# Mutating a minibinder against a MerR family regulator

The target was a MerR family transcriptional regulator from Eubacteriales, possibly one domain of it: MMEGESMGYTIGQTAEKVGLSTYTLRYYEKEGLIPIIHRNASGIRMYNDDDLFWIDFVRCLKDTGMSLAGIREIISLSMKGQSRFNSTRKKEILLEHRKQVMQHIEELQKSLEKIDNKIRHLEKEMV

The starting design was a 65-residue minibinder: MPTIRERFEALKERYRRKRGISESEFSNPLAFLALFPDDMDEEERREYDELMRELFARFEARRRQ

A model of the two together, with the target as the first chain:
């Protein structure tokens, strides 16, 4: 590969960098979760650093359990430009998702309490 | 010239340090909450919005080519 000729990555290189399959990357593009990727003169998808950043961001949102529909709506509102309505709607989506994440945190805390009780019981056997 | 990724990461790091959150507590699941407008101050929110606006402006410019 010649240095300085390309500022992009192939789909295979991108998949390795972001920890996803090439199938998932194509799916994200098809479903509008990431922008349509630039193709070079040979018709090959070329991802740039902005694309990799956005893919990581989408994956992060998905890892918190946000639905693909919710992610798509946030992206759509962001692409329509700045408006009070669009900003308010994005905030509502994010606040609703935040509540769901807080609920999961509470569930995990209950699980930790059960683990702590088990540890305390075992320590009693040591004394 | 810092990339959008570098500027976004710098904002996340400033947010984390200002609040005394350790790196281990600032995992991927919590990054979403830390950078969205629950407890961001006004300056942090403006920076976040500006970065996202700039990113999408770049995507829009490419789409029109």
């Amino acid at each position: 590969m010649m240095e300085g000729e390309s500022m992009g990555y192939t789909i295979g290189q991108t998949a390795e960098k972001v920890g996803l399959s090439t199938y998932t990357l194509r799916y994200y593009e098809k479903e509008g979760l990431i922008p349509i990727i630039h193709r070079n003169a040979s018709g090959i998808r070329m991802y740039n650093d902005d694309d990799l950043f956005w893919i990581d961001f989408v994956r992060c949102l998905k890892d918190t359990g946000m639905s693909l529909a919710g992610i798509r709506e946030i992206i759509s509102l962001s692409m329509k430009g700045q408006s009070r309505f669009n900003s308010t709607r994005k905030k509502e989506i994010l606040l609703e998702h935040r509540k769901q994440v807080m609920q999961h945190i509470e569930e995990l805390q209950k699980s930790l309490e059960k683990i702590d009780n088990k540890i305390r019981h075992l320590e009693k056997e040591m004394v | 010239m810092p990339t959008i990724r570098e500027r976004f990461e710098a904002l996340k790091e400033r947010y984390r340090r200002k609040r005394g959150i350790s790196e281990s507590e600032f995992s991927n699941p919590l990054a979403f909450l830390a950078l969205f407008p629950d407890d961001m101050d006004e300056e942090e929110r403006r920076e976040y919005d500006e970065l996202m606006r700039e990113l999408f402006a770049r995507f829009e410019a490419r789409r029109r080519q």

All structures and binding outcomes here are computer predictions, not measurements.

Round 1. Bearing N28Q and L55F, the binder was predicted to bind less strongly than the starting design, which remained the baseline. Its Leu55, on helix 3, had rested against the target's Asp50, Phe53 and Trp54, while its loop residue Asn28 only grazed target Cys60. A rigid phenylalanine may have crowded the two aromatic rings, but the variant could not be placed reliably on the target.

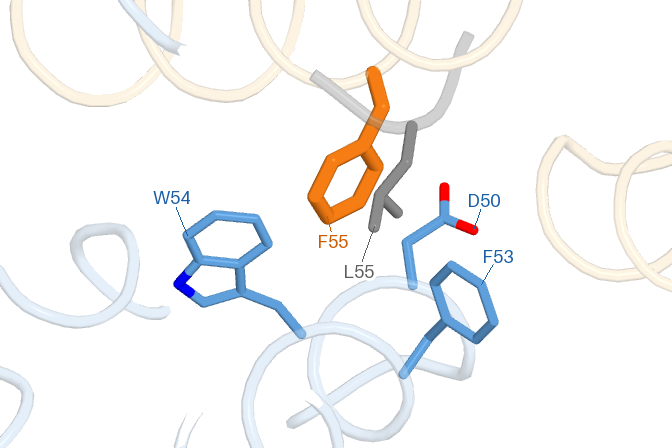
L55F beside target Asp50, Phe53 and Trp54, with the old side chain in gray, the new one in orange and target residues in blue. These views use one predicted model apiece and draw its polar contacts as dashes; the discussion ignores those that don't recur across predictions.

Round 2. Relative to the baseline, F56L, R58N and R63I lowered predicted affinity. On the binder's helix 3, Phe56 had contacted target Trp54, Ser78 and Met79, Arg58 had formed a salt bridge with target Asp50, and Arg63 had no lasting partner. With three mutations and no dependable model of the complex, the loss could not be assigned to any one.

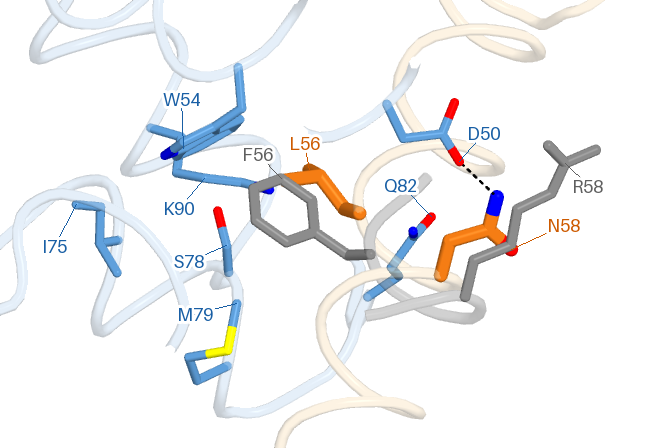
F56L and R58N with target residues including Asp50, Trp54, Ser78 and Met79.

Round 3. In this binder, D38L and M52N sharply reduced predicted binding. Its loop residue Asp38 had made no stable contact, but Met52 on helix 3 had leaned on target Trp54. The new binding mode was uncertain, though a short, polar asparagine would plausibly cover an indole ring less well than methionine.

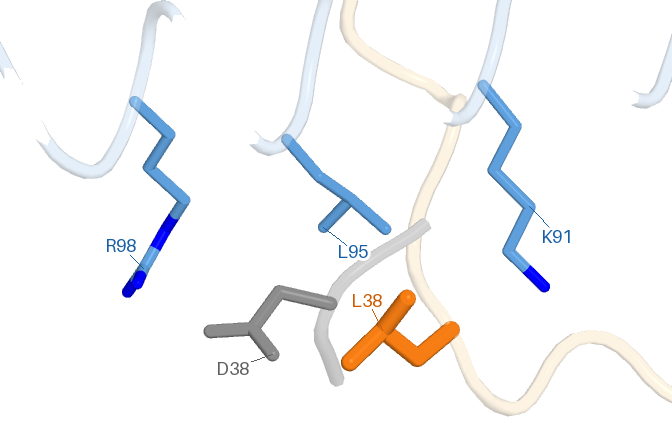
D38L with target Lys91, Leu95 and Arg98.

Round 4. The variant with P29H, F59N and R62I showed much poorer predicted binding and had no well-defined position on the target. The binder's Pro29, on helix 2, had lacked a regular partner. On helix 3, Phe59 had nestled against target Pro35, Asp50 and Trp54, and Arg62 had paired with target Asp51. Giving up both an aromatic ring and a salt bridge may explain the drop.

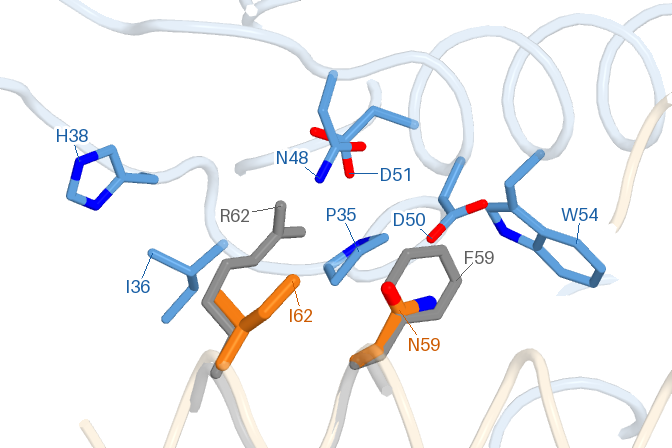
R62I and F59N, laid onto the earlier design's pose, with target residues including Pro35, Asp50, Asp51 and Trp54.

Round 5. Carrying R58T alone, the binder was predicted to bind far less strongly. This removed the salt bridge from its Arg58 to target Asp50, and no trustworthy complex emerged. Threonine may be too short to offer that carboxylate a good polar contact, and its branching next to the backbone tends to suit helices poorly.

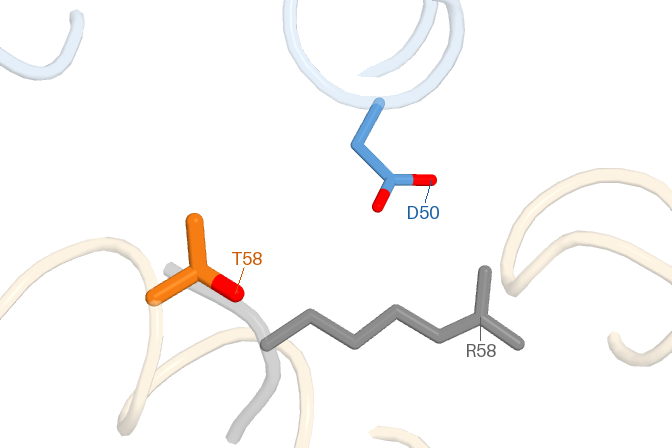
R58T beside target Asp50.

Round 6. Compared with the baseline, M52N and F56L greatly lowered predicted affinity. The binder's Met52 and Phe56, one helical turn apart, had both pressed on target Trp54. Shrinking both and making one polar may have left that tryptophan poorly covered, although the new contacts could not be established.

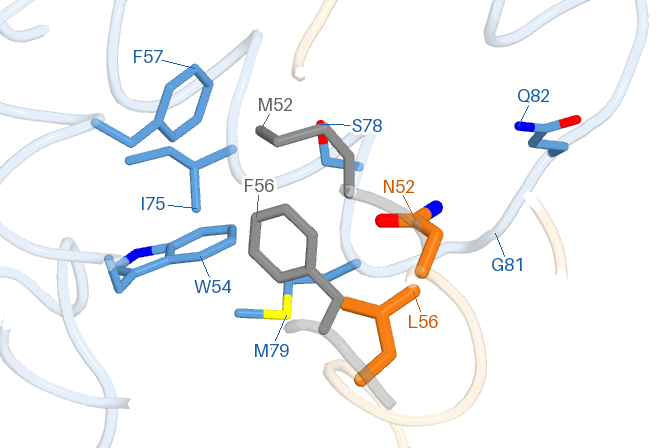
F56L and M52N with target residues including Trp54, Phe57, Ser78 and Met79.

Round 7. In this binder, N28E and F59N cut predicted binding steeply, leaving its placement unclear. Its Asn28 had only brushed target Cys60, whereas Phe59 had sat against target Pro35, Asp50 and Trp54. Proline and tryptophan both make good partners for an aromatic ring, so losing Phe59 was a plausible cause, though the added glutamate may also have hurt.

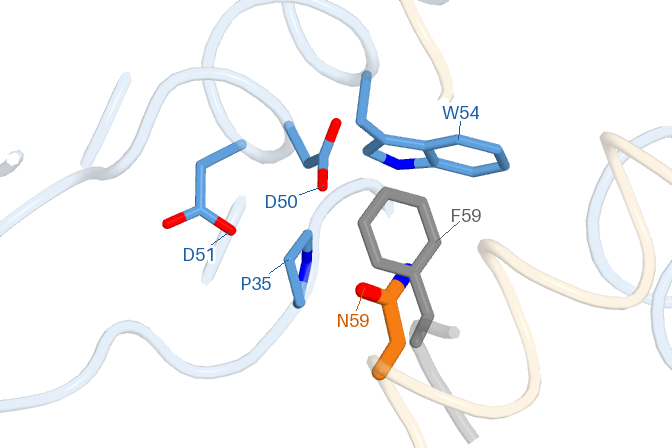
F59N with target Pro35, Asp50, Asp51 and Trp54.

Round 8. The variant combining D38G, F56R and F59M showed poorer predicted binding. It put a flexible glycine in the binder's loop and replaced both helix 3 rings that had touched target Trp54, one with a charged side chain. Weaker nonpolar packing was a reasonable guess, but there was no reliable structure to check it against.

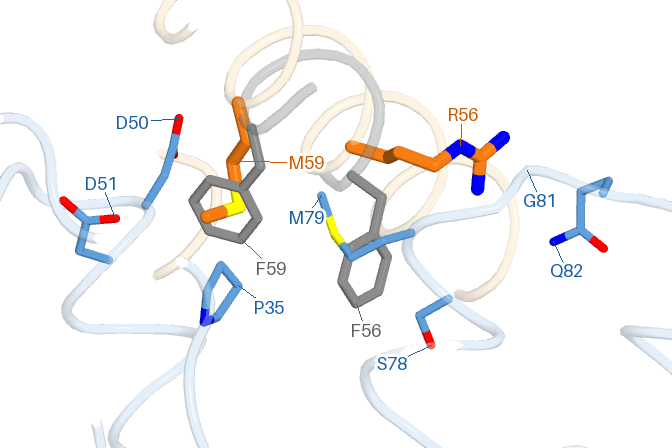
F56R and F59M with target residues including Pro35, Asp50, Ser78 and Met79.

Round 9. With R5W, F8A and R62S, the binder was expected to bind much less strongly. On its helix 1, Arg5 and Phe8 had both touched target Phe53, and Arg5 had also formed a salt bridge with target Asp56 and a hydrogen bond to the backbone of target Leu52. The new arrangement was unresolved, but removing Arg5 and Arg62 probably left the binder a worse match for this acidic surface.

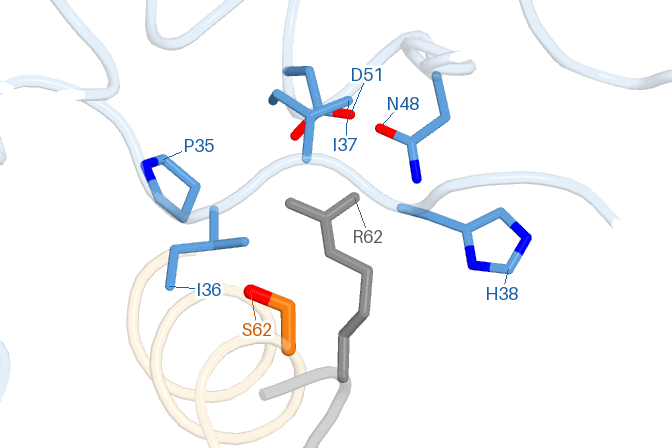
R62S, laid onto the earlier design's pose, with target residues including His38, Asn48 and Asp51.

Round 10. Against the baseline, still the starting design, D38L and F59E lowered predicted affinity by a wide margin. The binder's Asp38 had no consistent contact to lose, but glutamate at 59 swapped a packed ring for a negative charge near target Asp50. Repulsion and lost packing were likely contributors, although the complex could not be modelled with confidence.

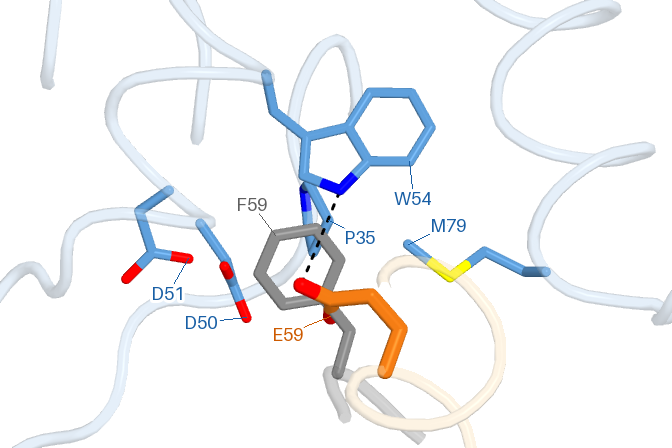
F59E with target Pro35, Asp50, Asp51, Trp54 and Met79.

Round 11. In this binder, P37H greatly boosted predicted binding, and the variant became the baseline. Neither proline nor histidine at this loop position held a steady contact with the target. Instead, the binder shifted, and its Asn28 came to lie against target Phe53, hydrogen bonding to that residue's backbone and to target Asp56. Local contacts did not explain the gain. Proline restricts backbone geometry, so removing it may have let the binder settle differently.

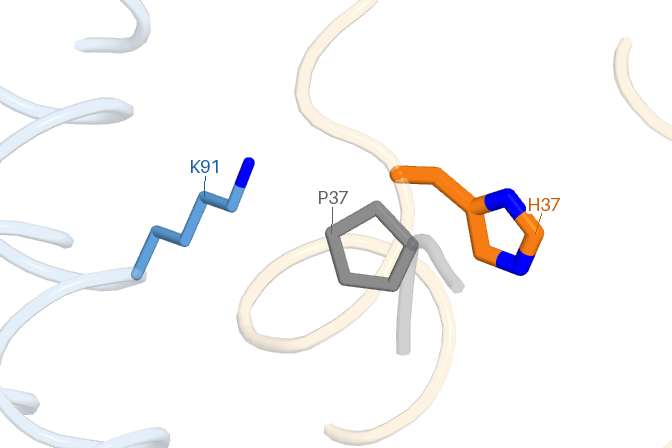
P37H with target Lys91.

Round 12. The variant with L33I, H37G and R58N showed better predicted binding, and all three mutations were carried forward. The binder's Ile33, on helix 2, and Gly37 now lightly touched target Gln82 and Lys90, while Asn58 held target Asp50 with a hydrogen bond in place of the salt bridge. Elsewhere, binder Met40 met target Gln82, and binder Tyr48 contacted target Gly81 and hydrogen bonded to the backbone of target Ser78. Binder Ile4 left target Phe53. No single mutation could take the credit, but neither histidine at 37 nor a positive charge at 58 appeared essential.

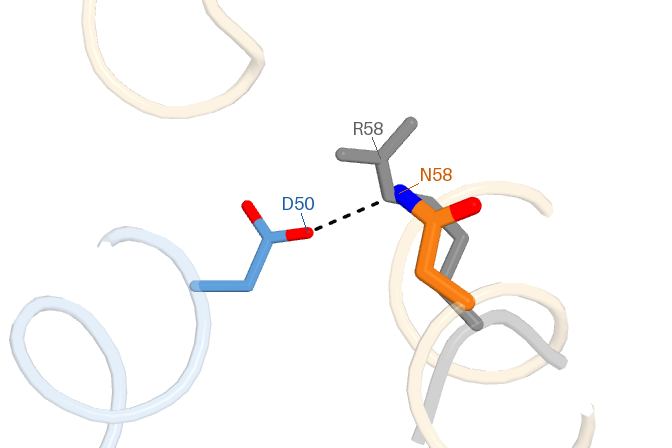
R58N beside target Asp50.

Round 13. Bearing A31M and F56L, the binder was predicted to bind more strongly and became the baseline. On its helix 2, Ala31 had touched target Phe57 and Cys60, and the longer methionine also reached target Leu61. Binder Leu56 kept target Met79 but no longer met Trp54. Binder Asp38 gained a salt bridge with target Lys91, while binder Arg45 drew close to the similarly charged target Arg84, and the binder's Phe26, Asn28 and Ala34 each lost some packing. Fuller coverage of the nonpolar patch may have outweighed those costs, but neither mutation was tested alone.

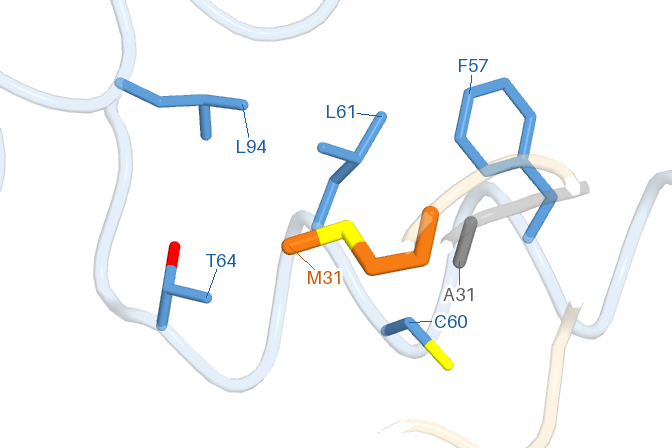
A31M with target Phe57, Cys60, Leu61, Thr64 and Leu94.

Round 14. Relative to this baseline, D38N, Y48Q and R62L lowered predicted affinity sharply. The binder's neutral Asn38 stayed against target Ser87 but lost the salt bridge to Lys91. On its helix 3, Gln48 merely skimmed target Ser78, Gly81 and Gln82, which tyrosine had engaged. Binder Arg62 had contacted target His38 and Asn48, hydrogen bonded with His38 and the Met46 backbone, and paired with Asp51, whereas leucine kept only faint contact with His38 and Asn48. Losing polar anchors at three sites probably accounted for the decline.

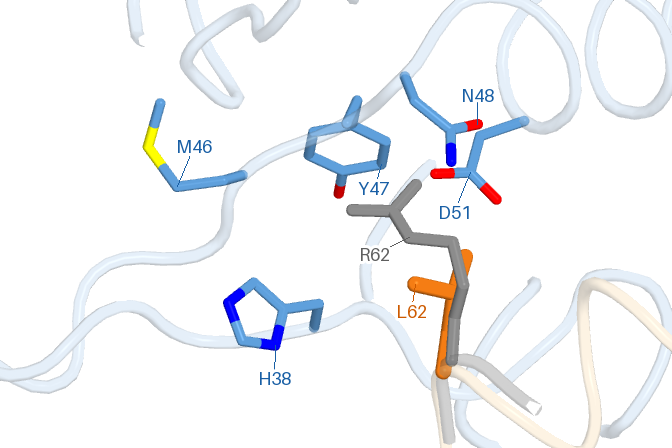
R62L with target His38, Met46, Tyr47, Asn48 and Asp51.

Round 15. In this binder, I33V and R45D strongly reduced predicted binding. Its Val33 grazed target Gln82 just as isoleucine had. Asp45, on helix 3, stayed against Gln82 and removed the positive charge near target Arg84, which looked helpful on paper. However, the backbones of binder Gly37 and Arg62 lost their hydrogen bonds to target Gln82 and His38, respectively, and binder Asp38 lost its packing against target Lys91. The damage may therefore have been indirect, since contacts at the mutated sites did not explain it.

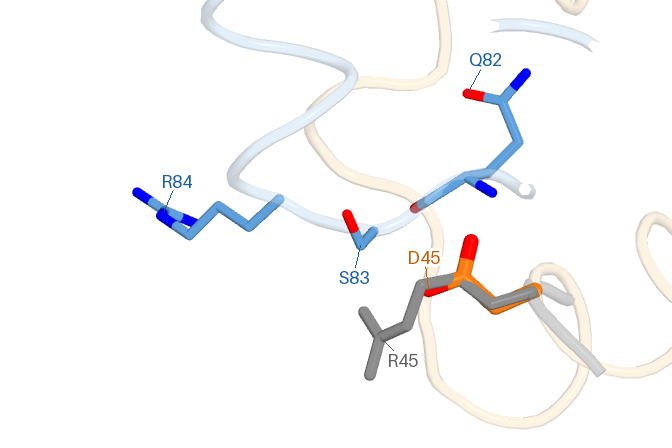
R45D with target Gln82, Ser83 and Arg84.

Round 16. The N28Y variant showed far poorer predicted binding. The binder's Asn28 had tucked against target Phe53 and Phe57, hydrogen bonding to the Phe53 backbone and to Asp56. Tyrosine made only a glancing contact with target Cys60, and the binder moved. Its Pro29 and Leu30 left target Phe53, and Leu30 also left Trp54. New packing against target Cys60, Trp54 and Ile74 did not compensate, suggesting that a bulky ring could not fit where the small amide had.

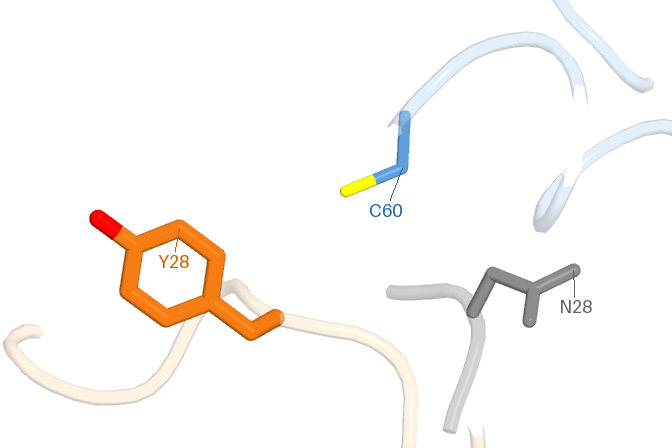
N28Y with target Cys60, the old binder laid onto the new pose.

Round 17. Carrying N28E and D38Y, the binder was predicted to bind much less strongly. Its Glu28 found no lasting partner, and Tyr38 lay against target Lys91 without the salt bridge or the Ser87 contact. The binder shifted again, and its helix 2 lost contacts with target Phe53, Trp54 and Cys60. Glutamate may have been repelled by target Asp56, although the two mutations' effects could not be separated.

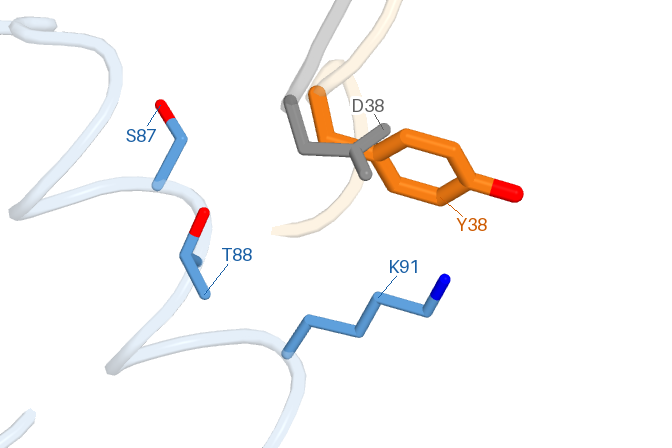
D38Y with target Ser87, Thr88 and Lys91.

Round 18. Compared with the baseline, L35M and D49Y lowered predicted affinity. On the binder's helix 2, Met35 contacted target Leu94 as leucine had. On helix 3, Asp49 had hydrogen bonded to the backbone of target Gln82, while tyrosine only brushed target Lys80 and Gly81. The salt bridge from binder Asp38 to target Lys91 also disappeared, so lost polar contacts were the likeliest explanation.

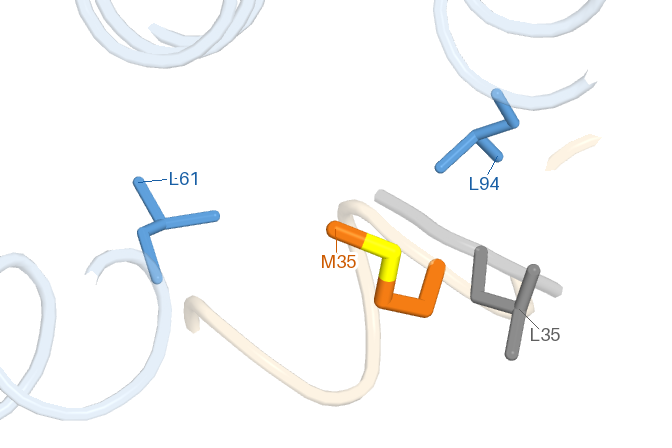
L35M with target Leu61 and Leu94.

The best design overall came from round 13: MPTIRERFEALKERYRRKRGISESEFSNPLMFIALFGDDMDEEERREYDELMRELLANFEARRRQ

It differed from the start by A31M, L33I, P37G, F56L and R58N. Its predicted binding was far better than the starting design's, and its interface was modelled with confidence.

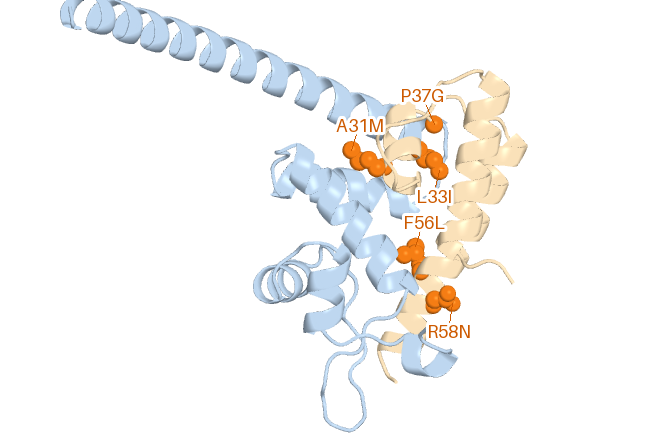
The final complex, with the target in pale blue, the binder in pale orange and side chains that differ from the start as orange spheres.

The predictions favor a binder that covers the target's Phe53, Trp54 and Phe57 with nonpolar side chains, supplied here by Phe8, Pro29, Leu30, Met31, Met52, Leu55 and Phe59. A long, flexible side chain at binder position 31 also reached target Leu61, and the ring at 59 met target Pro35. Leucine sufficed at 56, against target Met79, at least alongside Met31.

Around that core, the predictions favor well-matched polar groups: a small amide at binder position 28, arginines at 5 and 62 for target Asp56 and Asp51, asparagine or arginine at 58 for target Asp50, and aspartate at 38 for target Lys91. The binder's Tyr48 and Asp49 added hydrogen bonds to the target's backbone, and its loop fared better with histidine or glycine at 37 than with proline.

The clearest things to avoid, each isolated by a single mutation, are proline at binder position 37, tyrosine at 28 and threonine at 58. More tentatively, since these came in combinations, the predictions disfavor polar residues at 52 and 59, acidic ones at 28 and 45, and giving up the polar contacts at 38, 48, 49 and 62.